Substitutions in an antibody Fv against a Thiothrix eikelboomii HTH domain-containing protein

Target (residues written without a prefix): MKPFAKVFTLKRWELISELKKFGAVSIYELAKRLDRHYRNVHQDVALLSEWLVIEKDEHGKVFVPWDEIDVRLPLPVAA

Starting Fv (H: heavy, L: light, each numbered sequentially): VH: EVKLLESGGGLVKPGGSLKLSCTASGITVSLDFMSWVRQIPEKRLEWVASIYEDGSTNYPDSVAGRFTISRDNVRNILYLQMSSLRSEDTALYYCARGPDLDYWGQGTLVTVSS VL: DIVMTQAAFSNPVTLGTSASISCRSTKSLVDSEGLNSLYWYLQKPGQSPQLLIYQVSKRFSGVPNRFSSSGSGTDFTLRISRVEAEDVGVYYCAQDYNKRMTFGGGTKLEIK

Computed backbone of the complex, before any changes:
């Protein structure tokens, strides 16, 4: 499993936030609206879908189904 | 369990036409970026067509105006219509998924010869 | 178009040792996001190409960590530590900087 910080980069948090605002759009349209390279957005969406943050509908459009994302970062237990 | 299977290759004369098919399972061709890539025997790979989720397409100059990528969303089939074929179009033609080309079919051979 | 250059053959390697394969582009592959759209594919004998590495250094799912890749701009290297018999085949680099993807000519990895 990839470290959280490698998955949830600033660019990817921006993608999640903007996609939630846009609603369901194609990856092509998402890349245009973000002014990002299609391939890089496609890769980000694939990774975020693996983490269940992004879903795809029956028309191939992607969206964020959640209203919030809870993040828990456990710290080492002292002896 | 993504499977891509190309068909429709064969022998054709210069100036002729041929339509290749790629049947897919485990993915939906209308829901992702799809490409055709060819491999000239004993030589390099060459990208020849792509279609985006929204249906927009892209081609290199070597085939622009002669090749058309399309799809049948009901049957889940990707197509490559080739026309005005030349001897240099002789190659093994693959379909592949995504801009990263992470899944490839086995290829179908097109031979353009007199 | 961006031309990708590879040597046609690597030096033959002994099983269990390291191999390196170089790839050079005619133009910097650094995009406006500071990323390089460089890929590595392996075509084993009688098989279709398979994706190994994307975005210069990211391994595709299921690719062993003995495969690594580095580089930036115009010069890139794939390194295979502890070469195994299953690694035999032709390695292609490819770029997709400008929506006009191009591939290197391939480098054949041979075992002594």
């Amino acid at each position: 499993m990839k470290p959280f910080a490698k998955v949830f980069t600033l660019k990817r948090w921006e993608l999640i936030s903007e996609l939630k605002k846009f609603g369901a759009v194609s990856i092509y349209e998402l890349a245009k609206r973000l002014d990002r390279h299609y391939r890089n957005v496609h890769q980000d969406v694939a990774l975020l879908s693996e983490w269940l943050v992004i879903e795809k509908d029956e028309h191939g459009k992607v969206f964020v189904p959640w209203d919030e994302i809870d993040v828990r970062l456990p710290l080492p237990v002292a002896a | 369990e993504v499977k891509l299977l190309e068909s429709g290759g064969g022998l054709v004369k210069p100036g002729g036409s041929l339509k290749l098919s790629c049947t897919a399972s485990g993915i939906t061709v209308s829901l992702d970026f799809m490409s055709w890539v060819r491999q000239i025997p004993e030589k390099r790979l060459e990208w020849v067509a792509s279609i985006y989720e929204d249906g927009s397409t892209n081609y290199p100059d070597s085939v622009a105006g002669r090749f058309t990528i399309s799809r049948d969303n009901v049957r889940n089939i990707l197509y490559l219509q080739m026309s005005s074929l030349r001897s240099e179009d002789t190659a093994l033609y693959y379909c592949a998924r995504g801009p990263d080309l992470d899944y490839w079919g086995q290829g179908t051979l097109v031979t353009v010869s007199s | 178009d961006i031309v990708m250059t590879q040597a046609a053959f690597s030096n033959p390697v002994t099983l269990g040792t390291s191999a390196s394969i170089s790839c050079r582009s005619t133009k910097s592959l650094v995009d406006s996001e500071g990323l390089n759209s460089l890929y590595w594919y392996l075509q084993k004998p009688g098989q279709s190409p398979q994706l190994l590495i994307y975005q210069v250094s990211k391994r595709f799912s299921g690719v062993p960590n003995r495969f690594s890749s580095s580089g930036s701009g115009t010069d890139f290297t794939l390194r295979i530590s502890r070469v195994e018999a299953e690694d035999v085949g032709v390695y292609y680099c490819a770029q997709d900087y400008n929506k006009r993807m191009t591939f290197g000519g391939g480098t054949k990895l041979e075992i002594k």

Every structure and effect on binding here is computed, judged from a predicted interface rather than measured.

Round 1. L:Asp31→Pro replaces a CDR-L1 residue that hydrogen-bonds to Asn40. The substitution is predicted to impair binding severely. No reliable complex emerges. Proline cannot make that side-chain bond and also restricts the backbone, either of which could unsettle the loop.

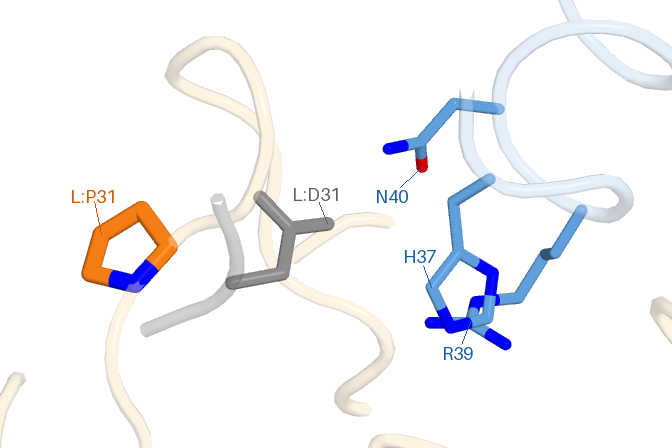
L:Asp31→Pro overlaid on the earlier pose near His37, Arg39 and Asn40, with the old side chain gray, the new one orange and target residues blue. In every panel, a dashed line is a polar contact in that particular model; the text follows the consensus of the predictions, so the two can differ.

Round 2. H:Glu53→Tyr changes a CDR-H2 residue that lies against Tyr38 and hydrogen-bonds to it. With this substitution, binding is expected to weaken sharply. The new ring meets Ser26 and Tyr28 instead, while H:Tyr52 loses Tyr28 and Tyr38, and H:Leu31 loses His59. The bulkier side chain probably displaces its neighbours.

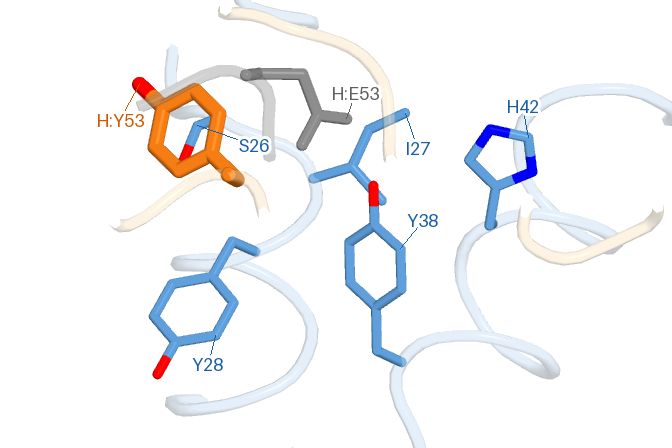
H:Glu53→Tyr with Ser26, Ile27, Tyr28, Tyr38 and His42.

Round 3. L:Glu33→Tyr removes a CDR-L1 carboxylate that forms a salt bridge with Arg36 and hydrogen-bonds to Asn40 and the His37 backbone. Predicted affinity falls steeply, and the model cannot place the Fv with confidence. A neutral ring seems a poor substitute for a charge among these donors.

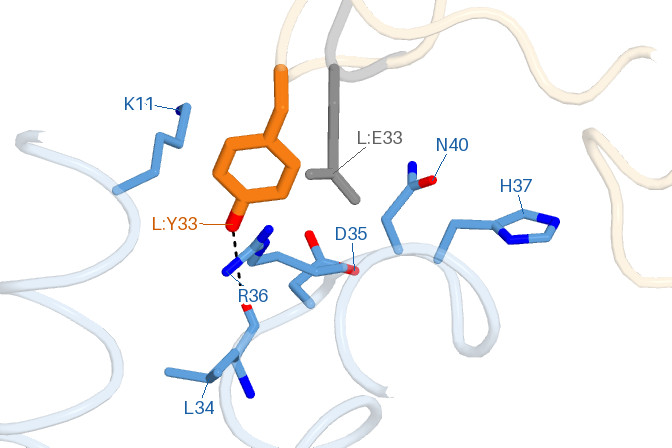
L:Glu33→Tyr with Lys11, Arg36, His37 and Asn40.

Round 4. H:Glu53→Asn + H:Pro99→Leu alters the partner of Tyr38 in CDR-H2 and a CDR-H3 proline resting against Tyr38, Arg39 and His42. The computed verdict on binding is much worse. There is no trustworthy pose. A shorter reach at H:53 or a bulkier, more flexible residue at H:99 could be responsible.

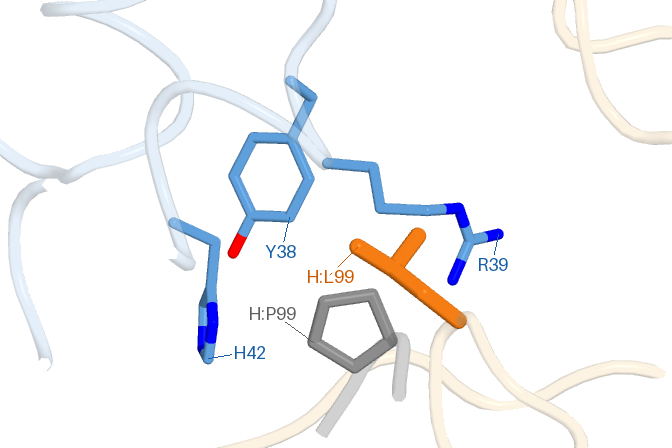
H:Pro99→Leu with Tyr38, Arg39 and His42.

Round 5. H:Pro99→Asn + H:Asp100→Asn changes that proline and its neighbour, which hydrogen-bonds to Gln43. The variant looks like a worse binder in the model than the best design so far. H:Asn99 hydrogen-bonds to Arg39 but leaves Tyr38, H:Asn100 only grazes Arg39 and Gln43, and L:Ser37 loses its bond to Arg39. The new hydrogen bonds apparently do not repay the losses.

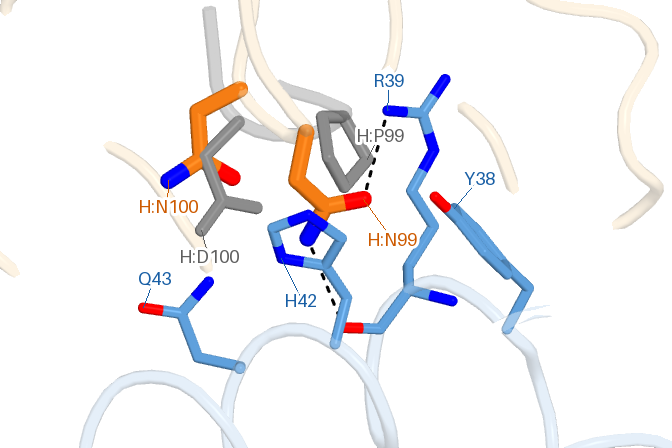
H:Pro99→Asn + H:Asp100→Asn with Tyr38, Arg39, His42 and Gln43.

Round 6. H:Leu31→Val + L:Ser37→Tyr shortens a CDR-H1 side chain touching His59 and Gly60 and enlarges a CDR-L1 serine hydrogen-bonded to Arg39. Together they greatly reduce predicted binding, leaving the pose uncertain. Valine may fall short of the target loop, or tyrosine may crowd Arg39.

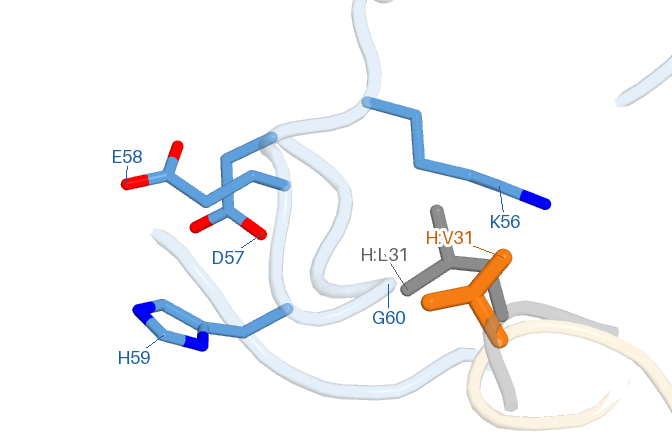
H:Leu31→Val with the target stretch from Lys56 to Gly60.

Round 7. H:Asp54→Ser + L:Leu35→Lys replaces a CDR-H2 residue touching Tyr28 and a CDR-L1 residue touching Asn40. The pair is predicted to improve binding, and both substitutions are carried forward. H:Ser54 stays against Tyr28, and H:Glu53 gains hydrogen bonds to the backbone of Ile27 and Tyr28, although L:Ser37 and L:Tyr39 lose theirs to Arg39 and Gln43. L:Lys35 sits near the like-charged Arg12, which hardly explains a gain. A smaller, neutral neighbour may let H:Glu53 settle closer, but neither substitution is tested alone.

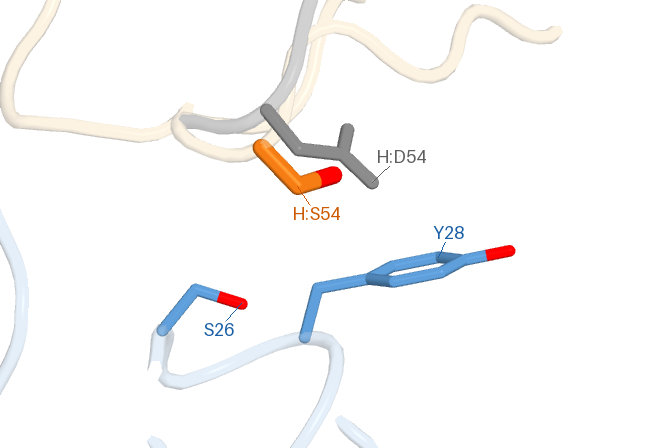
H:Asp54→Ser with Ser26 and Tyr28.

Round 8. H:Tyr52→Met removes a CDR-H2 ring that contacts Tyr28 and Tyr38. Once it is introduced, binding is expected to weaken greatly. Methionine still reaches both tyrosines, but H:Glu53 loses contact with Ser26 and Ile27 and its bond to the Tyr28 backbone. The rigid ring probably helps position the loop as well as supplying aromatic contact.

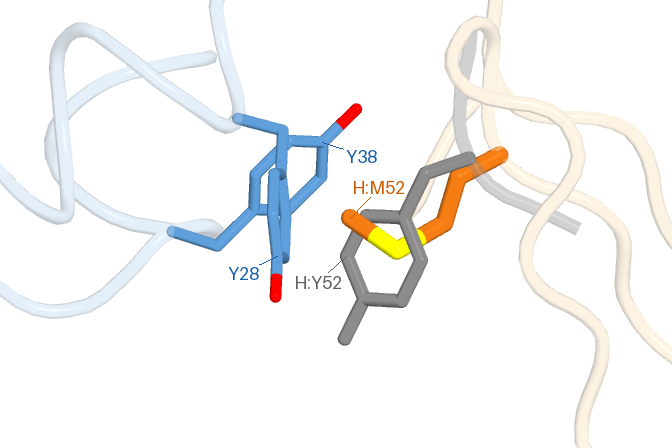
H:Tyr52→Met with Tyr28 and Tyr38.

Round 9. H:Pro99→Asn + L:Asp31→Tyr changes the CDR-H3 proline beside Tyr38 and His42, and an aspartate that now touches His37, forms a salt bridge with Arg39 and hydrogen-bonds to Asn40. Modelled affinity drops a long way, with no dependable pose. Losing the salt bridge is a plausible cause, though this pair cannot separate the two effects.

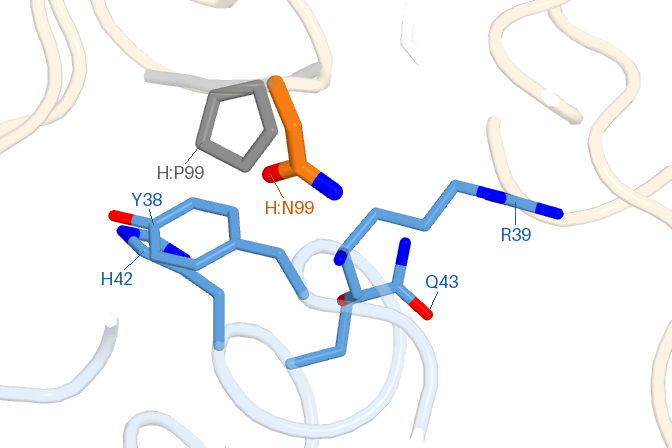
H:Pro99→Asn overlaid on the earlier pose near Tyr38, Arg39, His42 and Gln43.

Round 10. H:Glu53→Thr shortens a side chain that now hydrogen-bonds to Tyr38 and the backbone of Ile27 and Tyr28, and also touches Ser26. The predicted verdict is far weaker binding. The Fv finds no convincing placement. Threonine is polar, but probably lacks the reach and the carboxylate needed to bridge these groups.

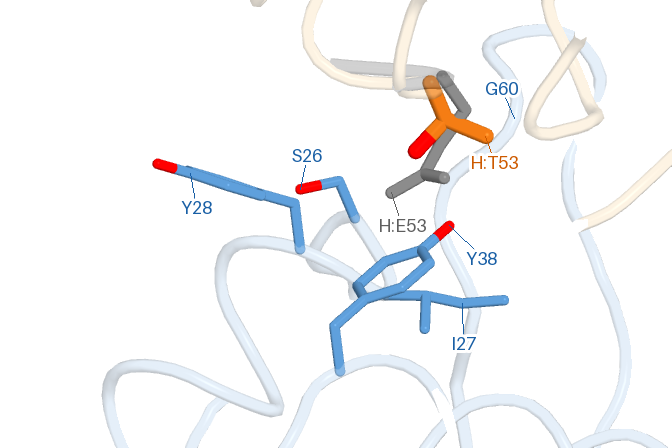
H:Glu53→Thr with Ser26, Ile27, Tyr28 and Tyr38.

Round 11. L:Asp31→Tyr, this time alone, removes the partner of His37, Arg39 and Asn40. The variant is modelled as a much worse binder than the best design so far, again without a reliable pose. This substitution is therefore enough to account for round 9. Proline and tyrosine both fare badly here, suggesting a need for a small acidic side chain.

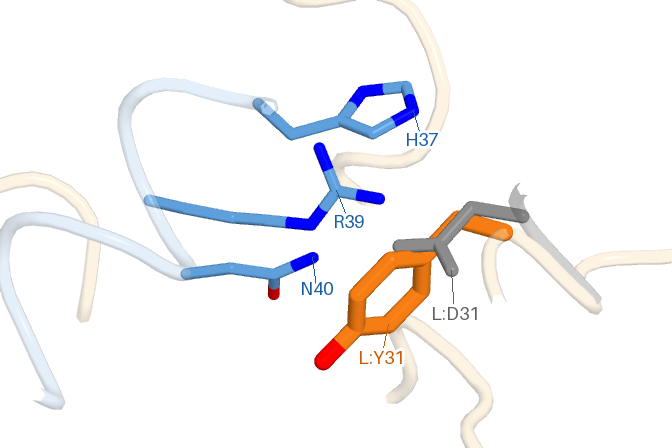
L:Asp31→Tyr overlaid on the earlier pose near His37, Arg39 and Asn40.

Round 12. L:Asp31→Tyr + L:Ser37→Tyr replaces two small CDR-L1 residues that both contact Arg39. The combination heavily reduces predicted binding, and no credible complex forms. The second ring does not rescue the first, and its own cost remains unknown.

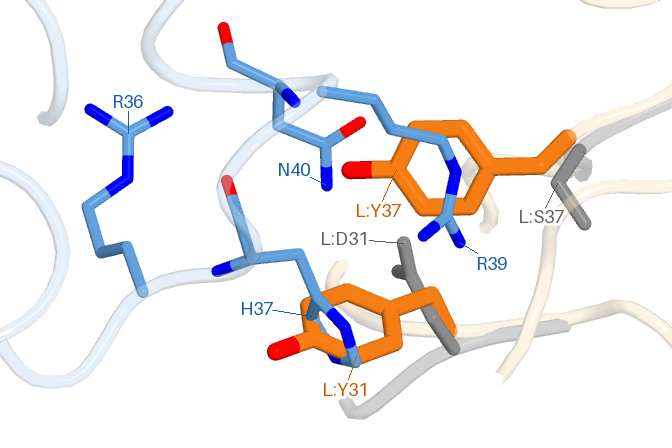
L:Asp31→Tyr + L:Ser37→Tyr overlaid on the earlier pose near Arg36, His37, Arg39 and Asn40.

Round 13. H:Ser56→His enlarges a CDR-H2 residue lying against Tyr28. The substitution is predicted to improve binding and joins the best design so far. Histidine keeps that contact, while L:Tyr97 loses a backbone hydrogen bond to Arg39. No new partner explains the gain, but an imidazole may cover the tyrosine ring better than serine can.

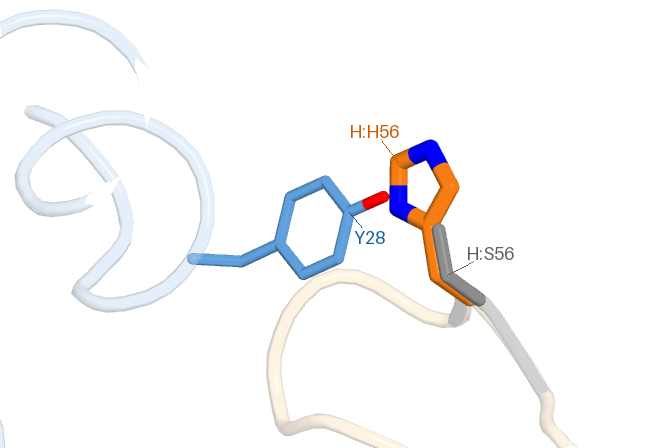
H:Ser56→His with Tyr28.

Round 14. H:Glu53→Met + L:Lys35→Asn replaces the glutamate bonded to Ile27, Tyr28 and Tyr38, and the lysine near Arg12. With both in place, binding is expected to be far weaker. The pose becomes unreliable. Methionine has similar length but cannot reproduce the carboxylate's hydrogen bonds, a likely cause given rounds 2 and 10, although the asparagine may contribute.

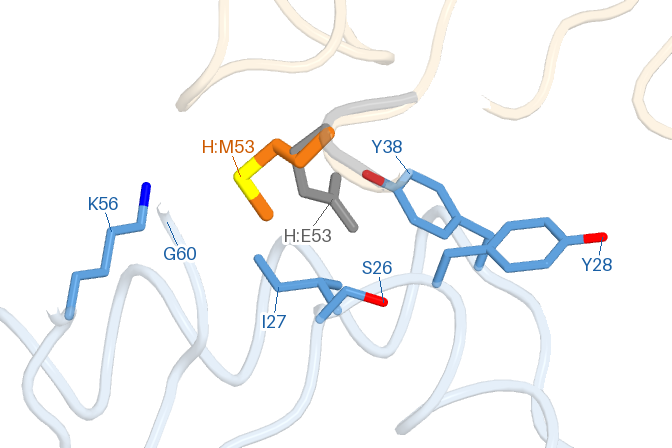
H:Glu53→Met with Ser26, Ile27, Tyr28 and Tyr38.

Round 15. L:Glu33→Asp shortens the acid that engages Arg36, His37 and Asn40. Predicted affinity is roughly preserved, and the best design so far keeps its glutamate. Aspartate retains the Arg36 salt bridge and the Asn40 hydrogen bond, trading the His37 backbone bond for a salt bridge with Lys11. L:Tyr97 gains a backbone bond to His37. Set beside round 3, this suggests that charge matters more here than exact length.

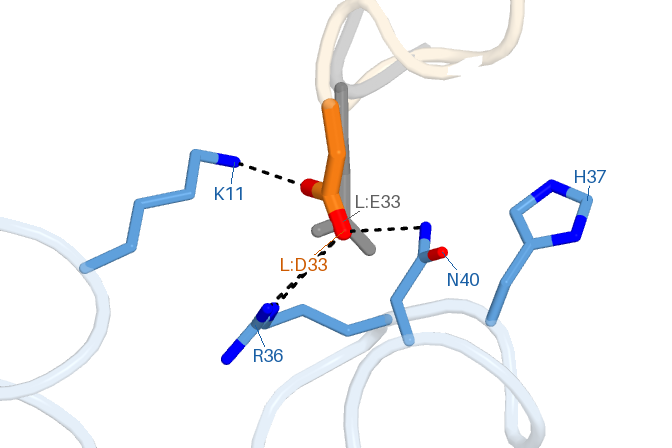
L:Glu33→Asp with Lys11, Arg36, His37 and Asn40.

Round 16. H:Tyr52→Arg + H:Ser54→Pro changes the ring touching Tyr28 and Tyr38 and the serine touching Tyr28. The computed verdict on binding is much worse. Both new residues keep those partners, and H:Asp32 gains a salt bridge with Lys56. However, H:Glu53 swaps its Ile27 backbone bond for one to Ser26, and H:Leu31 loses Lys56 and His59. As in round 8, removing the ring may shift the loop, though proline could do so too.

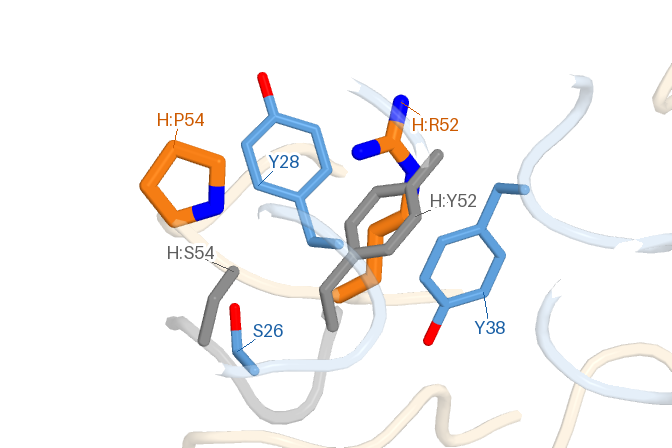
H:Tyr52→Arg + H:Ser54→Pro with Ser26, Tyr28 and Tyr38.

The best design overall comes from round 13 and carries H:Asp54→Ser + H:Ser56→His + L:Leu35→Lys. It is predicted to bind better than the starting Fv, with moderate confidence in the interface.

Final Fv: VH: EVKLLESGGGLVKPGGSLKLSCTASGITVSLDFMSWVRQIPEKRLEWVASIYESGHTNYPDSVAGRFTISRDNVRNILYLQMSSLRSEDTALYYCARGPDLDYWGQGTLVTVSS VL: DIVMTQAAFSNPVTLGTSASISCRSTKSLVDSEGKNSLYWYLQKPGQSPQLLIYQVSKRFSGVPNRFSSSGSGTDFTLRISRVEAEDVGVYYCAQDYNKRMTFGGGTKLEIK

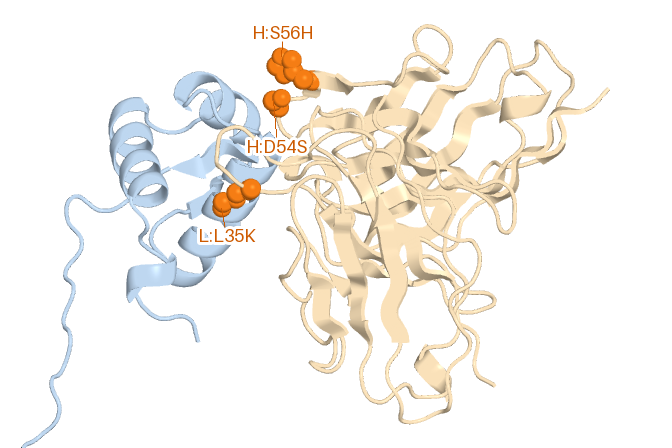
The whole final complex, with the target pale blue, the binder pale orange and the side chains that differ from the start as orange spheres.

The predictions favor two main anchors on this target. Around Tyr28 and Tyr38, they favor an aromatic ring at H:52, a glutamate at H:53 that reaches both Tyr38 and the Ile27–Tyr28 backbone, and histidine over serine at H:56. Serine at H:54 and lysine at L:35 are supported only as a pair. Along Arg36 to Asn40, they favor acids: aspartate at L:31 and either glutamate or aspartate at L:33.

The evidence for H:Leu31, H:Pro99, H:Asp100 and L:Ser37 comes only from combined substitutions, but it leans toward keeping them. The changes to avoid are swapping the anchoring carboxylates for neutral side chains, whether large or small, and replacing H:Tyr52 with a flexible chain, even one that still touches the same target residues.